Designing an antibody Fv against a DUF4399 domain

The target was a DUF4399 domain-containing protein from Gammaproteobacteria, and the sequence used may represent just one of its domains.

Target sequence: MDKTFKVKFGVEGIALAPAGDQTANTGHHHLLIDVDQLPAENLPIPMDANHLHFGKAQTETEVTLTPGKHTLQLELGDKNHVPFNPVIVSKKITVTVK

The site consisted mostly of loops, mixing exposed backbone with hydrophobic and charged side chains. The binder was an Fv with a heavy chain (HC) and a light chain (LC), each numbered sequentially. Residues without a chain label belong to the target.

Starting Fv: VH: QVQLVQSGPEVKKPGASVKVSCKASGYTFANHAISWVRQAPGQGLEWLGWIIPGNGETNYAQKFQGRVTMTTDTSTSTASMELRSLRSDDTAVYYCARRMILEVDPSGKYSPRDGAPWGQGTLVTVSS VL: DIQMTQSPVSLSASVGDRVTITCRASQSVGKSLNWYQQKPGRAPKLLIYYGNNLQTGGPSRFSGRGSETEFSLTISSLQPEDFATYYCQQYYDDPWTFGQGTKLEIK

Structure prediction before any mutation:
């Protein structure tokens, strides 16, 4: 049975856009769900069920996942959804859905 | 764990071409740009361009447009750089380097995934 | 192209000295700047990444500062192994560009 739960960005959840980094703070968050390898560089990050885009003002989202282990990771993209150079990501976390 | 291992040194005459290879391991080769940089003896560092292996997209420095071709073979995880119409001032050590990936932790600290991975360098000598 | 200008071009110093090397970009590079150390006959070695982050295992006497157009590398107390050439590098835009280098020599 699928479960819907809230993912918070930042200290309580997945951290991205560290304090004091003005360039990184202009980026848009892309939530990578069960994505093992980072998306190809110099192309827009995919936008599908495993790659969700959020504006920089969003601090949380709801995610619906099937039972089992899933991975979550954030990646910064610019206003055109292209990964930054250097690539900037959160640490990958694993969640288990019962 | 990321490694970039380059081909051995080359000696060439003016007007010839050289192909330097860079075998990657420890990451998803297709998805991450590889740059080529050179250093002439006693000189600074100079960028030649990059390639994205999975789709073959390239961007060459203007100085090398028309003389450089970068290619990849994803089945062997190998990037190659060919420089044509060699001149004596092309004598240099040539490096491959992968684009850096920064991970940020909850406290806002950056750490590099895999450091800044560079190959060991390939000396190309061009002399008559 | 973003020009990177290092200062000084060369520097003579003694063991135990504090030295600072500067790097100026012709336009903003955010924090996309590395510092490399290179000893004769060796490949450049990453020392500082993303403006001010010391590479894992690097000596704590090295520090980086700056953002946008002005950056510096400081060595708080020189050791014999620190005599080398130092390069800054921006990777904000293509092409990658490097400073001319600063050769740090023993006095």
């Amino acid at each position: 049975m699928d479960k819907t739960f809230k993912v918070k960005f930042g200290v309580e959840g997945i951290a991205l856009a560290p304090a004091g980094d003005q360039t990184a703070n202009t980026g848009h968050h892309h939530l990578l769900i069960d994505v093992d390898q980072l998306p190809a560089e110099n192309l827009p990050i995919p936008m599908d069920a495993n790659h969700l885009h959020f504006g920089k003002a969003q601090t949380e989202t709801e995610v619906t996942l099937t039972p089992g282990k899933h991975t979550l990771q954030l990646e910064l993209g610019d206003k055109n959804h292209v990964p930054f150079n250097p690539v900037i990501v959160s640490k990958k976390i694993t969640v288990t859905v019962k | 764990q990321v490694q970039l291992v380059q081909s051995g040194p080359e000696v060439k005459k003016p007007g010839a071409s050289v192909k330097v290879s860079c075998k990657a391991s420890g990451y998803t080769f297709a998805n991450h740009a590889i740059s080529w940089v050179r250093q002439a003896p006693g000189q600074g560092l100079e960028w030649l361009g990059w390639i994205i292996p999975g789709n073959g997209e390239t961007n060459y420095a203007q100085k090398f447009q028309g003389r450089v071709t970068m290619t990849t073979d994803t089945s062997t995880s190998t990037a190659s750089m060919e420089l044509r119409s060699l001149r004596s001032d092309d004598t240099a050590v040539y490096y491959c380097a992968r684009r850096m990936i920064l991970e940020v932790d909850p406290s806002g600290k950056y750490s590099p995934r895999d450091g800044a991975p560079w190959g060991q360098g390939t000396l190309v000598t061009v002399s008559s | 192209d973003i020009q990177m200008t290092q200062s000084p071009v060369s520097l003579s110093a003694s063991v135990g000295d504090r030295v600072t090397i500067t790097c100026r970009a012709s336009q903003s590079v955010g924090k996309s700047l590395n510092w490399y150390q290179q000893k004769p006959g060796r490949a450049p070695k990453l020392l500082i990444y993303y403006g001010n982050n010391l590479q894992t295992g690097g000596p704590s006497r090295f520090s980086g500062r700056g953002s946008e157009t002005e950056f510096s590398l400081t060595i708080s107390s020189l050791q014999p192994e620190d005599f080398a050439t130092y390069y800054c590098q921006q990777y904000y835009d293509d092409p990658w560009t490097f400073g001319q280098g600063t050769k740090l020599e023993i006095k």

Everything said here about binding, including each structure and ranking, comes from computational prediction and was not measured.

In the starting model, CDR-H1 lay along the target loop from Gln37 to Glu41. CDR-H3 paired backbone to backbone with Val87 and Val89, while the LC reached Asp21, Asn85 and Pro86. Each mutant was built on, and compared with, the best design so far, called the working design.

The first mutant, HC His32→Tyr + HC Val104→Leu + HC Arg113→Leu + LC Lys31→Tyr, ranked far lower. HC His32 had hydrogen-bonded to Glu41, and HC Val104 had rested against Leu16 and Pro18, while the other two positions only grazed the target. Larger side chains may have crowded those contacts, but the mutant could not be placed reliably, so the cause remained open.

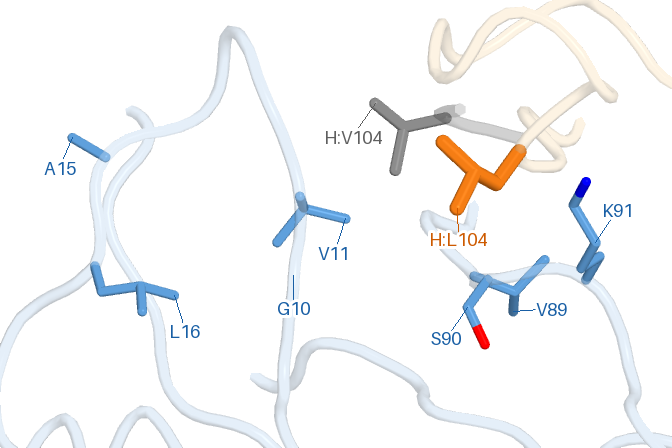
HC Val104→Leu near Leu16, Val89 and Lys91, with the old side chain gray, the new one orange and target residues blue. In every panel, a dashed line is a polar contact in that particular model; the description keeps to bonds found in a majority of the models.

HC Asn31→Asp + HC Leu102→Ile also ranked far lower. HC Asn31 had hydrogen-bonded to the backbone of Leu38 and Glu41, and HC Leu102 to that of Val87 and Val89. No dependable pose emerged. Aspartate lacks asparagine's side-chain donor and adds negative charge near Glu41, while isoleucine branches close to the backbone, so either could have been disruptive.

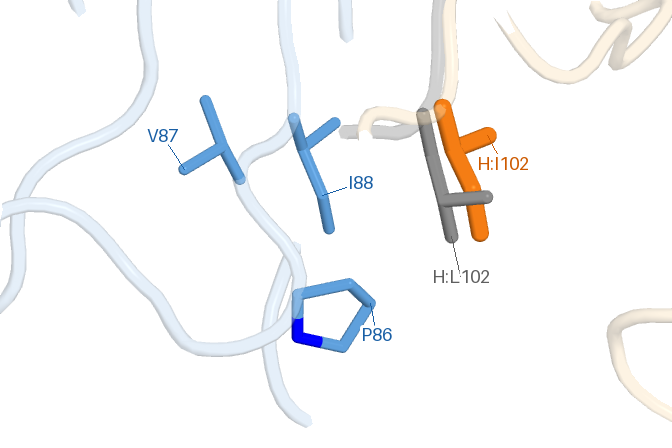
HC Leu102→Ile beside Pro86, Val87 and Ile88.

With HC Tyr110→Asp alone, the design ranked far lower. The tyrosine had lain against Pro18 and Ile88 and hydrogen-bonded to Asp21, whereas the mutant had no convincing placement. Removing the ring and bringing a carboxylate toward another carboxylate plausibly accounted for the drop.

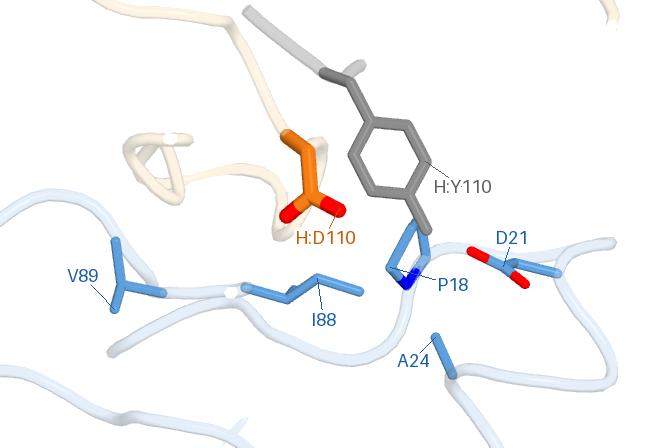
HC Tyr110→Asp, superimposed on the earlier pose, near Pro18, Asp21 and Ile88.

LC Tyr91→Thr left the ranking about level and was not kept. Threonine preserved the backbone hydrogen bond to Asn85 and traded the ring's contact with Pro86 for packing and further hydrogen bonding at Asn85. LC Ser32 also gained a bond to Asn85, but some HC packing around Leu38 to Glu41 disappeared. Gains and losses apparently cancelled.

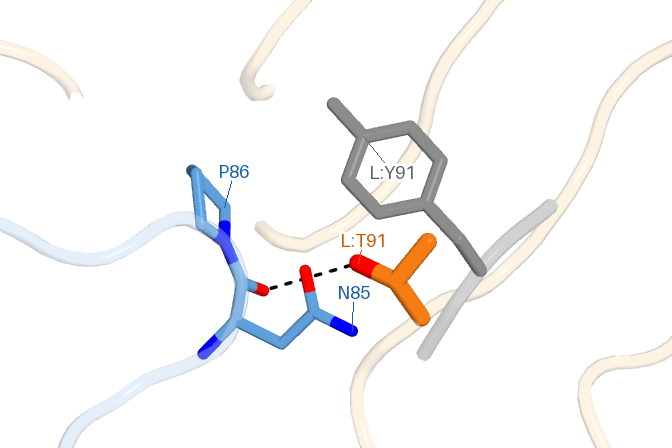
LC Tyr91→Thr next to Asn85 and Pro86.

HC Ala33→Ile likewise ranked about the same, leaving the working design unchanged. The backbone bond to Glu41 survived, and the larger side chain now touched Glu41 and Asn42. However, HC Ile52 lost contact with Glu41, suggesting that one residue had merely taken over from another.

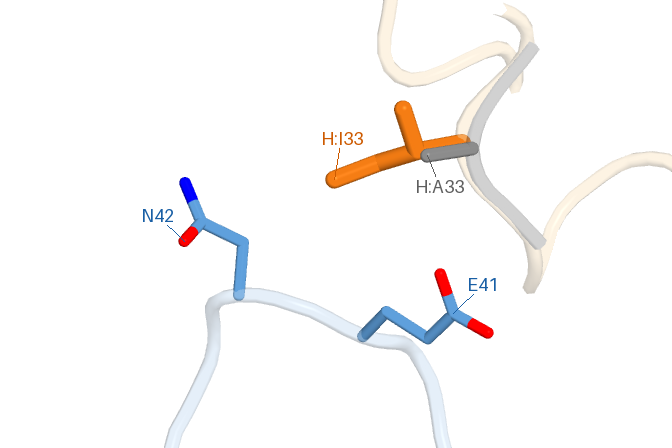
HC Ala33→Ile facing Glu41 and Asn42.

The combination HC His32→Arg + HC Ala33→Ile + HC Pro106→Phe + HC Arg113→Tyr ranked higher and became the working design. HC Arg32 replaced histidine's hydrogen bond to Glu41 with a salt bridge and reached the backbone of Leu38 and Pro39, as suits a long, positive donor. HC Arg99 lost its own salt bridge to Glu41. HC Phe106 settled against Gly10 and HC Tyr113 against Val89, where their predecessors had hardly engaged the target. Since HC Ile33 had been neutral alone, the gain probably involved the other mutations, though none was isolated.

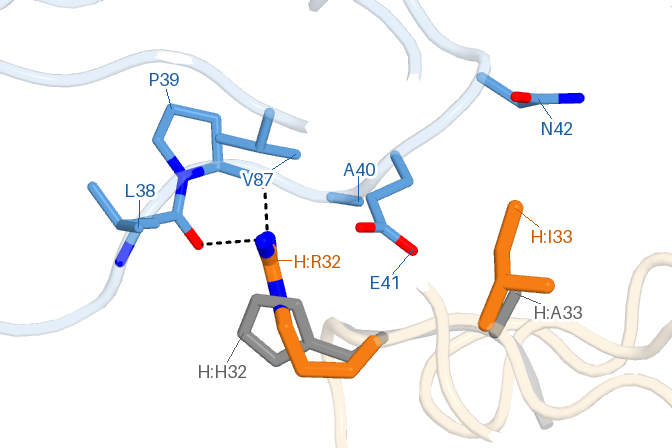
HC His32→Arg + HC Ala33→Ile along Leu38, Pro39, Glu41 and Asn42.

HC Ile101→Tyr + HC Glu103→Tyr ranked far below this new working design. HC Ile101 had sat against Leu38 and Val87, bridging two target loops, and HC Glu103 had lain against Lys91. The mutant's position was uncertain. A ring may have been too bulky between the loops, and the acid that complemented Lys91 was also gone.

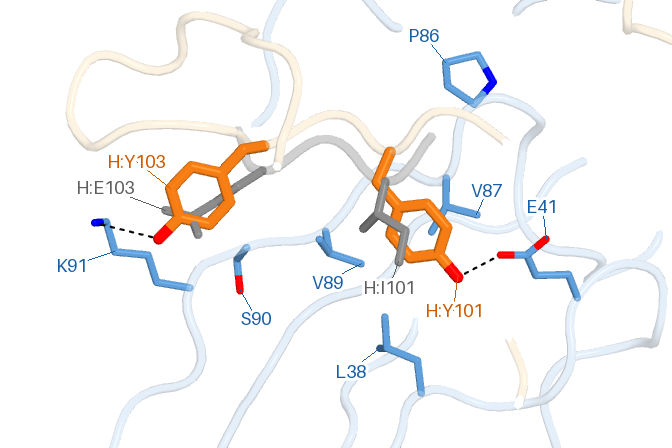
HC Ile101→Tyr + HC Glu103→Tyr among Leu38, Val87, Val89 and Lys91.

Next, HC Ile33→Tyr + HC Met100→Ile + HC Tyr110→Phe + HC Tyr113→Val ranked far lower. The Fv shifted, and the hydrogen bonds from HC positions 31, 33 and 100 to Leu38, Glu41 and Val87 were lost. HC Val113 scarcely reached Val89. HC Phe110 kept Ile88 and added Ile14, but such packing seemed a poor exchange for the backbone bonds.

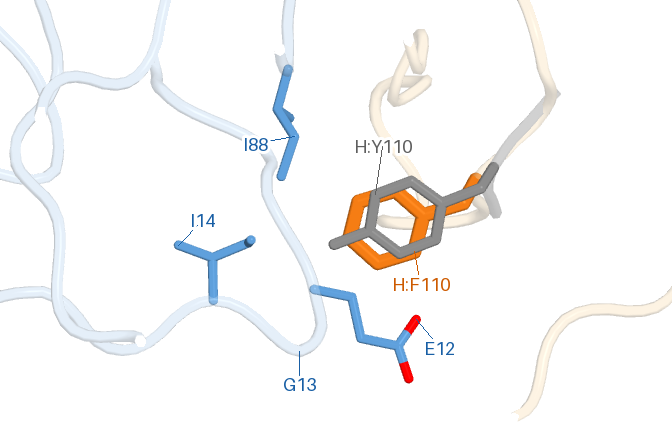
HC Tyr110→Phe near Gly13, Ile14 and Ile88.

A much lower ranking followed HC Ile101→Leu + HC Gly108→Ala + HC Tyr110→Asn + LC Tyr50→Asn, and the complex could not be modelled with confidence. The two tyrosines had covered Ile88 and Pro86, which small polar amides would probably do poorly. The change at HC Ile101, against Leu38 and Val87, could also have contributed, as could that at the peripheral HC Gly108.

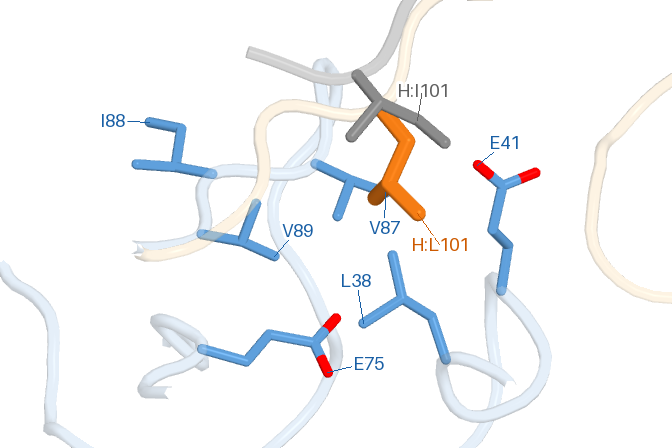
HC Ile101→Leu, overlaid on the earlier pose, near Leu38, Val87 and Val89.

HC Ile33→Leu + HC Ile101→Val + HC Val104→Trp + LC Tyr50→Leu ranked far lower as well. Both leucines kept the existing contacts, and the tryptophan spread from Ile88 to Leu16, Leu74, Val89 and Ser90. Yet the shorter HC Val101 no longer reached Leu38, HC Asn31 lost its backbone bond to Glu41, and HC Phe106 and HC Tyr113 lost their packing. Extra bulk in one place may have loosened the fit elsewhere.

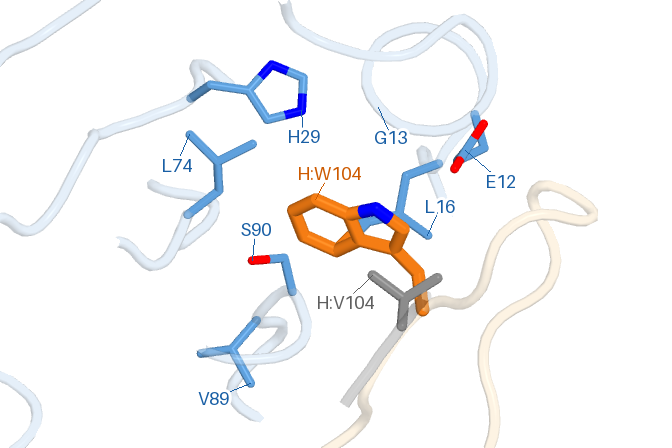
HC Val104→Trp among Leu16, Leu74, Val89 and Ser90.

For HC Ile52→Val + HC Phe106→Tyr + HC Ser107→Ala + HC Tyr110→Arg, the ranking was again much lower, with no trustworthy pose. HC Ile52 and HC Ser107 had been marginal contacts, whereas the rings had rested on Gly10 and Ile88. Placing a charge by hydrophobic Ile88 was one possible cause.

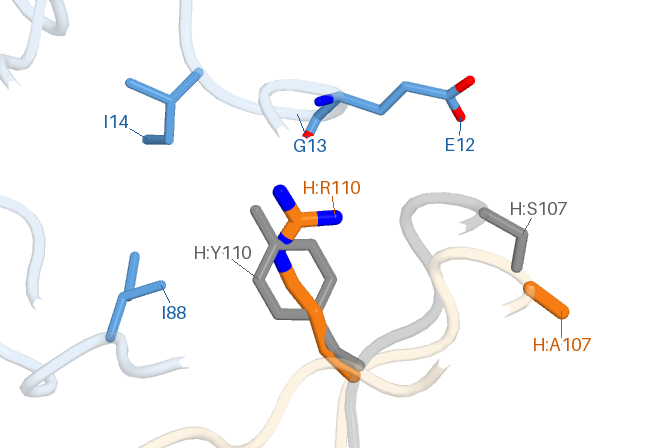
HC Tyr110→Arg + HC Ser107→Ala, superimposed on the earlier pose, near Glu12, Ile14 and Ile88.

The mutant HC Asn31→Trp + HC Ile52→Thr + HC Glu103→Trp + HC Gly108→His ranked far lower and found no clear position on the target. HC positions 52 and 108 had contributed little contact. The tryptophans seemed likelier causes, replacing the amide fitted against the Leu38 loop and the acid beside Lys91.

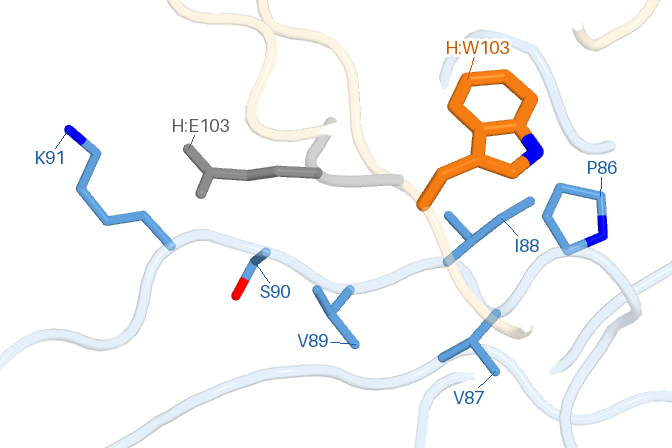
HC Glu103→Trp, overlaid on the earlier pose, beside Val89, Ser90 and Lys91.

HC Trp50→Asn + HC Arg99→His + HC Ile101→Leu + HC Val104→Tyr ranked lower. In a shifted pose, HC Tyr104 reached Gly10 and Val11 and extended the backbone pairing to Lys91. Meanwhile HC His99 lacked arginine's hydrogen bond to Asn42, HC Asn50 made no lasting contact, and HC Leu101 exchanged Leu38 for Val89. The Fv appeared to gain on one loop at the other's expense.

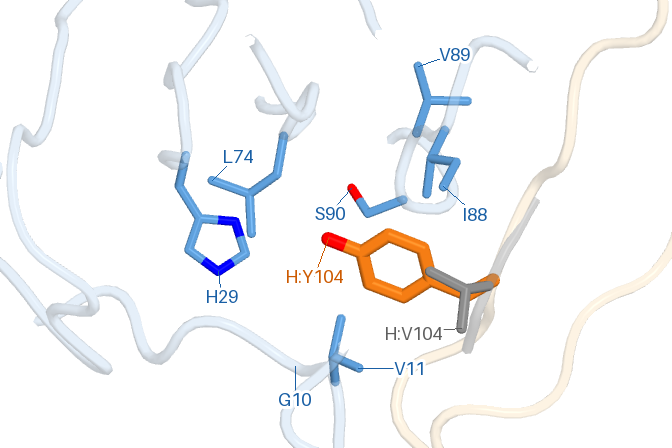
HC Val104→Tyr near Gly10, Val11, Ile88 and Val89.

HC Ser107→Tyr + HC Tyr110→Asp ranked far lower. The serine had only brushed Glu12, and the original tyrosine had covered Ile88. No reliable pose was obtained, as with HC Asp110 alone, so a new ring nearby apparently could not compensate.

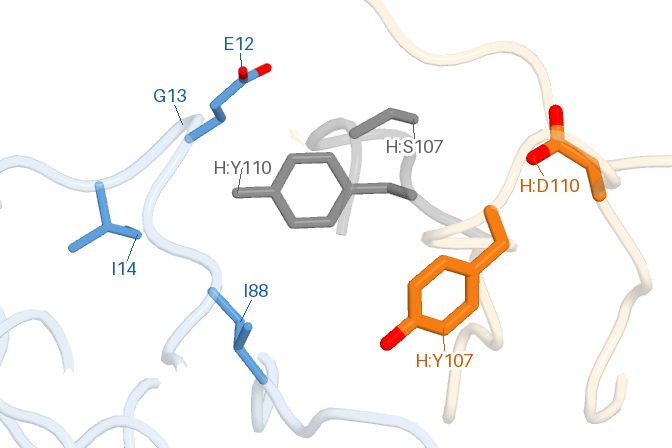
HC Tyr110→Asp + HC Ser107→Tyr, superimposed on the earlier pose, near Glu12, Gly13 and Ile88.

With LC Ser32→Val + LC Tyr91→Thr, the Fv ranked higher, and both mutations entered the working design. Valine gave up serine's hydrogen bond to the Asn85 backbone and packed against Pro86. Threonine kept the backbone bond to Asn85 but lost the ring's packing, while CDR-H3 gained contact with Pro18 and Gly13. LC Thr91 alone had been neutral in the starting design, so valine may have helped by covering the proline that tyrosine vacated, although it was never tested separately.

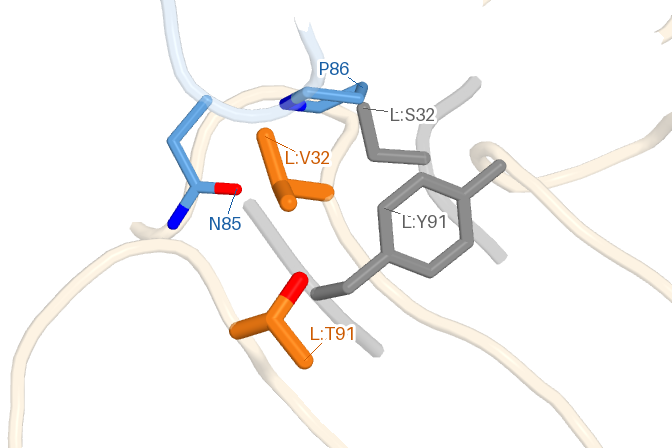
LC Tyr91→Thr + LC Ser32→Val around Asn85 and Pro86.

HC Ile52→Leu ranked higher and was carried forward. Isoleucine had touched Asn42, whereas leucine reached Leu43, and HC Trp50 now packed against Asn42. Several CDR-H3 contacts were lost, including a hydrogen bond from HC Tyr113 to Gln73. Leucine branches farther from the backbone, which probably let it meet a hydrophobic partner.

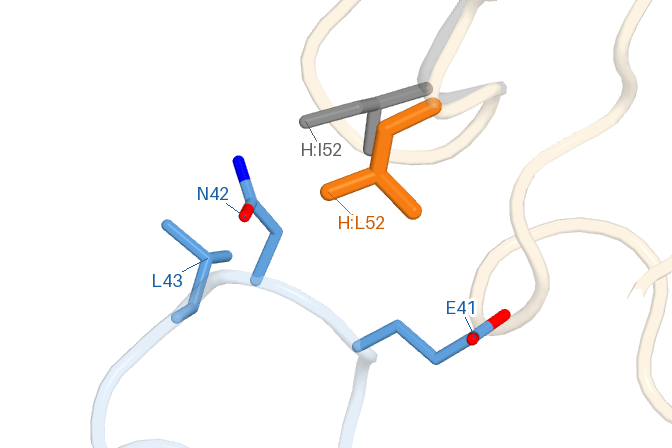
HC Ile52→Leu beside Glu41, Asn42 and Leu43.

This last mutant was the best overall. It ranked far higher than the start, with moderate confidence in its predicted interface, and carried HC His32→Arg + HC Ala33→Ile + HC Ile52→Leu + HC Pro106→Phe + HC Arg113→Tyr + LC Ser32→Val + LC Tyr91→Thr.

Final Fv: VH: QVQLVQSGPEVKKPGASVKVSCKASGYTFANRIISWVRQAPGQGLEWLGWILPGNGETNYAQKFQGRVTMTTDTSTSTASMELRSLRSDDTAVYYCARRMILEVDFSGKYSPYDGAPWGQGTLVTVSS VL: DIQMTQSPVSLSASVGDRVTITCRASQSVGKVLNWYQQKPGRAPKLLIYYGNNLQTGGPSRFSGRGSETEFSLTISSLQPEDFATYYCQQTYDDPWTFGQGTKLEIK

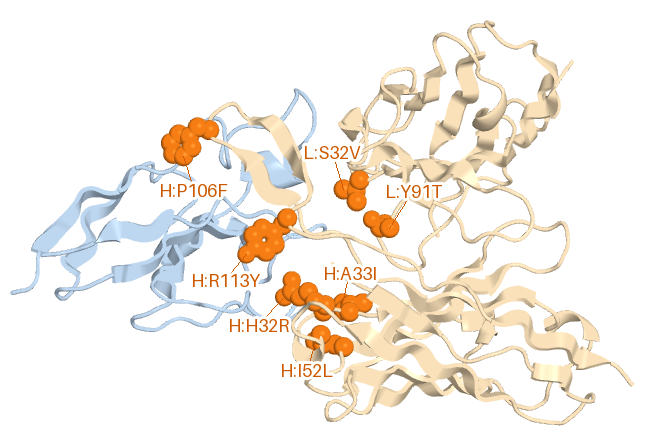
The final complex, with the target pale blue, the Fv pale orange and side chains that differ from the start as orange spheres.

Overall, the predictions favored holding two target loops at once through their backbones. HC positions 31 and 33 bonded to Glu41, HC positions 102 and 104 paired with Val87 and Val89, and HC Ile101 bridged Leu38 and Val87. The Leu38 loop suited hydrogen-bond donors, namely HC Asn31 and HC Arg32, although the latter's salt bridge did not persist in the final model. HC Arg99 lay against Glu41 and HC Glu103 against Lys91, each facing an opposite charge.

Around this core, the predictions favored HC Leu52 against Leu43 and HC Tyr110 against Ile88, each supported by a single substitution. Rings at HC positions 106 and 113, and a compact LC Val32 and LC Thr91 by Pro86 and Asn85, were favored only in combination. LC Tyr50 both covered Pro86 and bonded to Asp21.

The clearest thing to avoid was an acid at HC position 110. Mutants that replaced HC Asn31, HC Ile101 or HC Glu103, or enlarged HC Val104, always ranked lower too, though always alongside other changes. Added packing was not predicted to pay when it came with a looser hold on the Leu38 loop.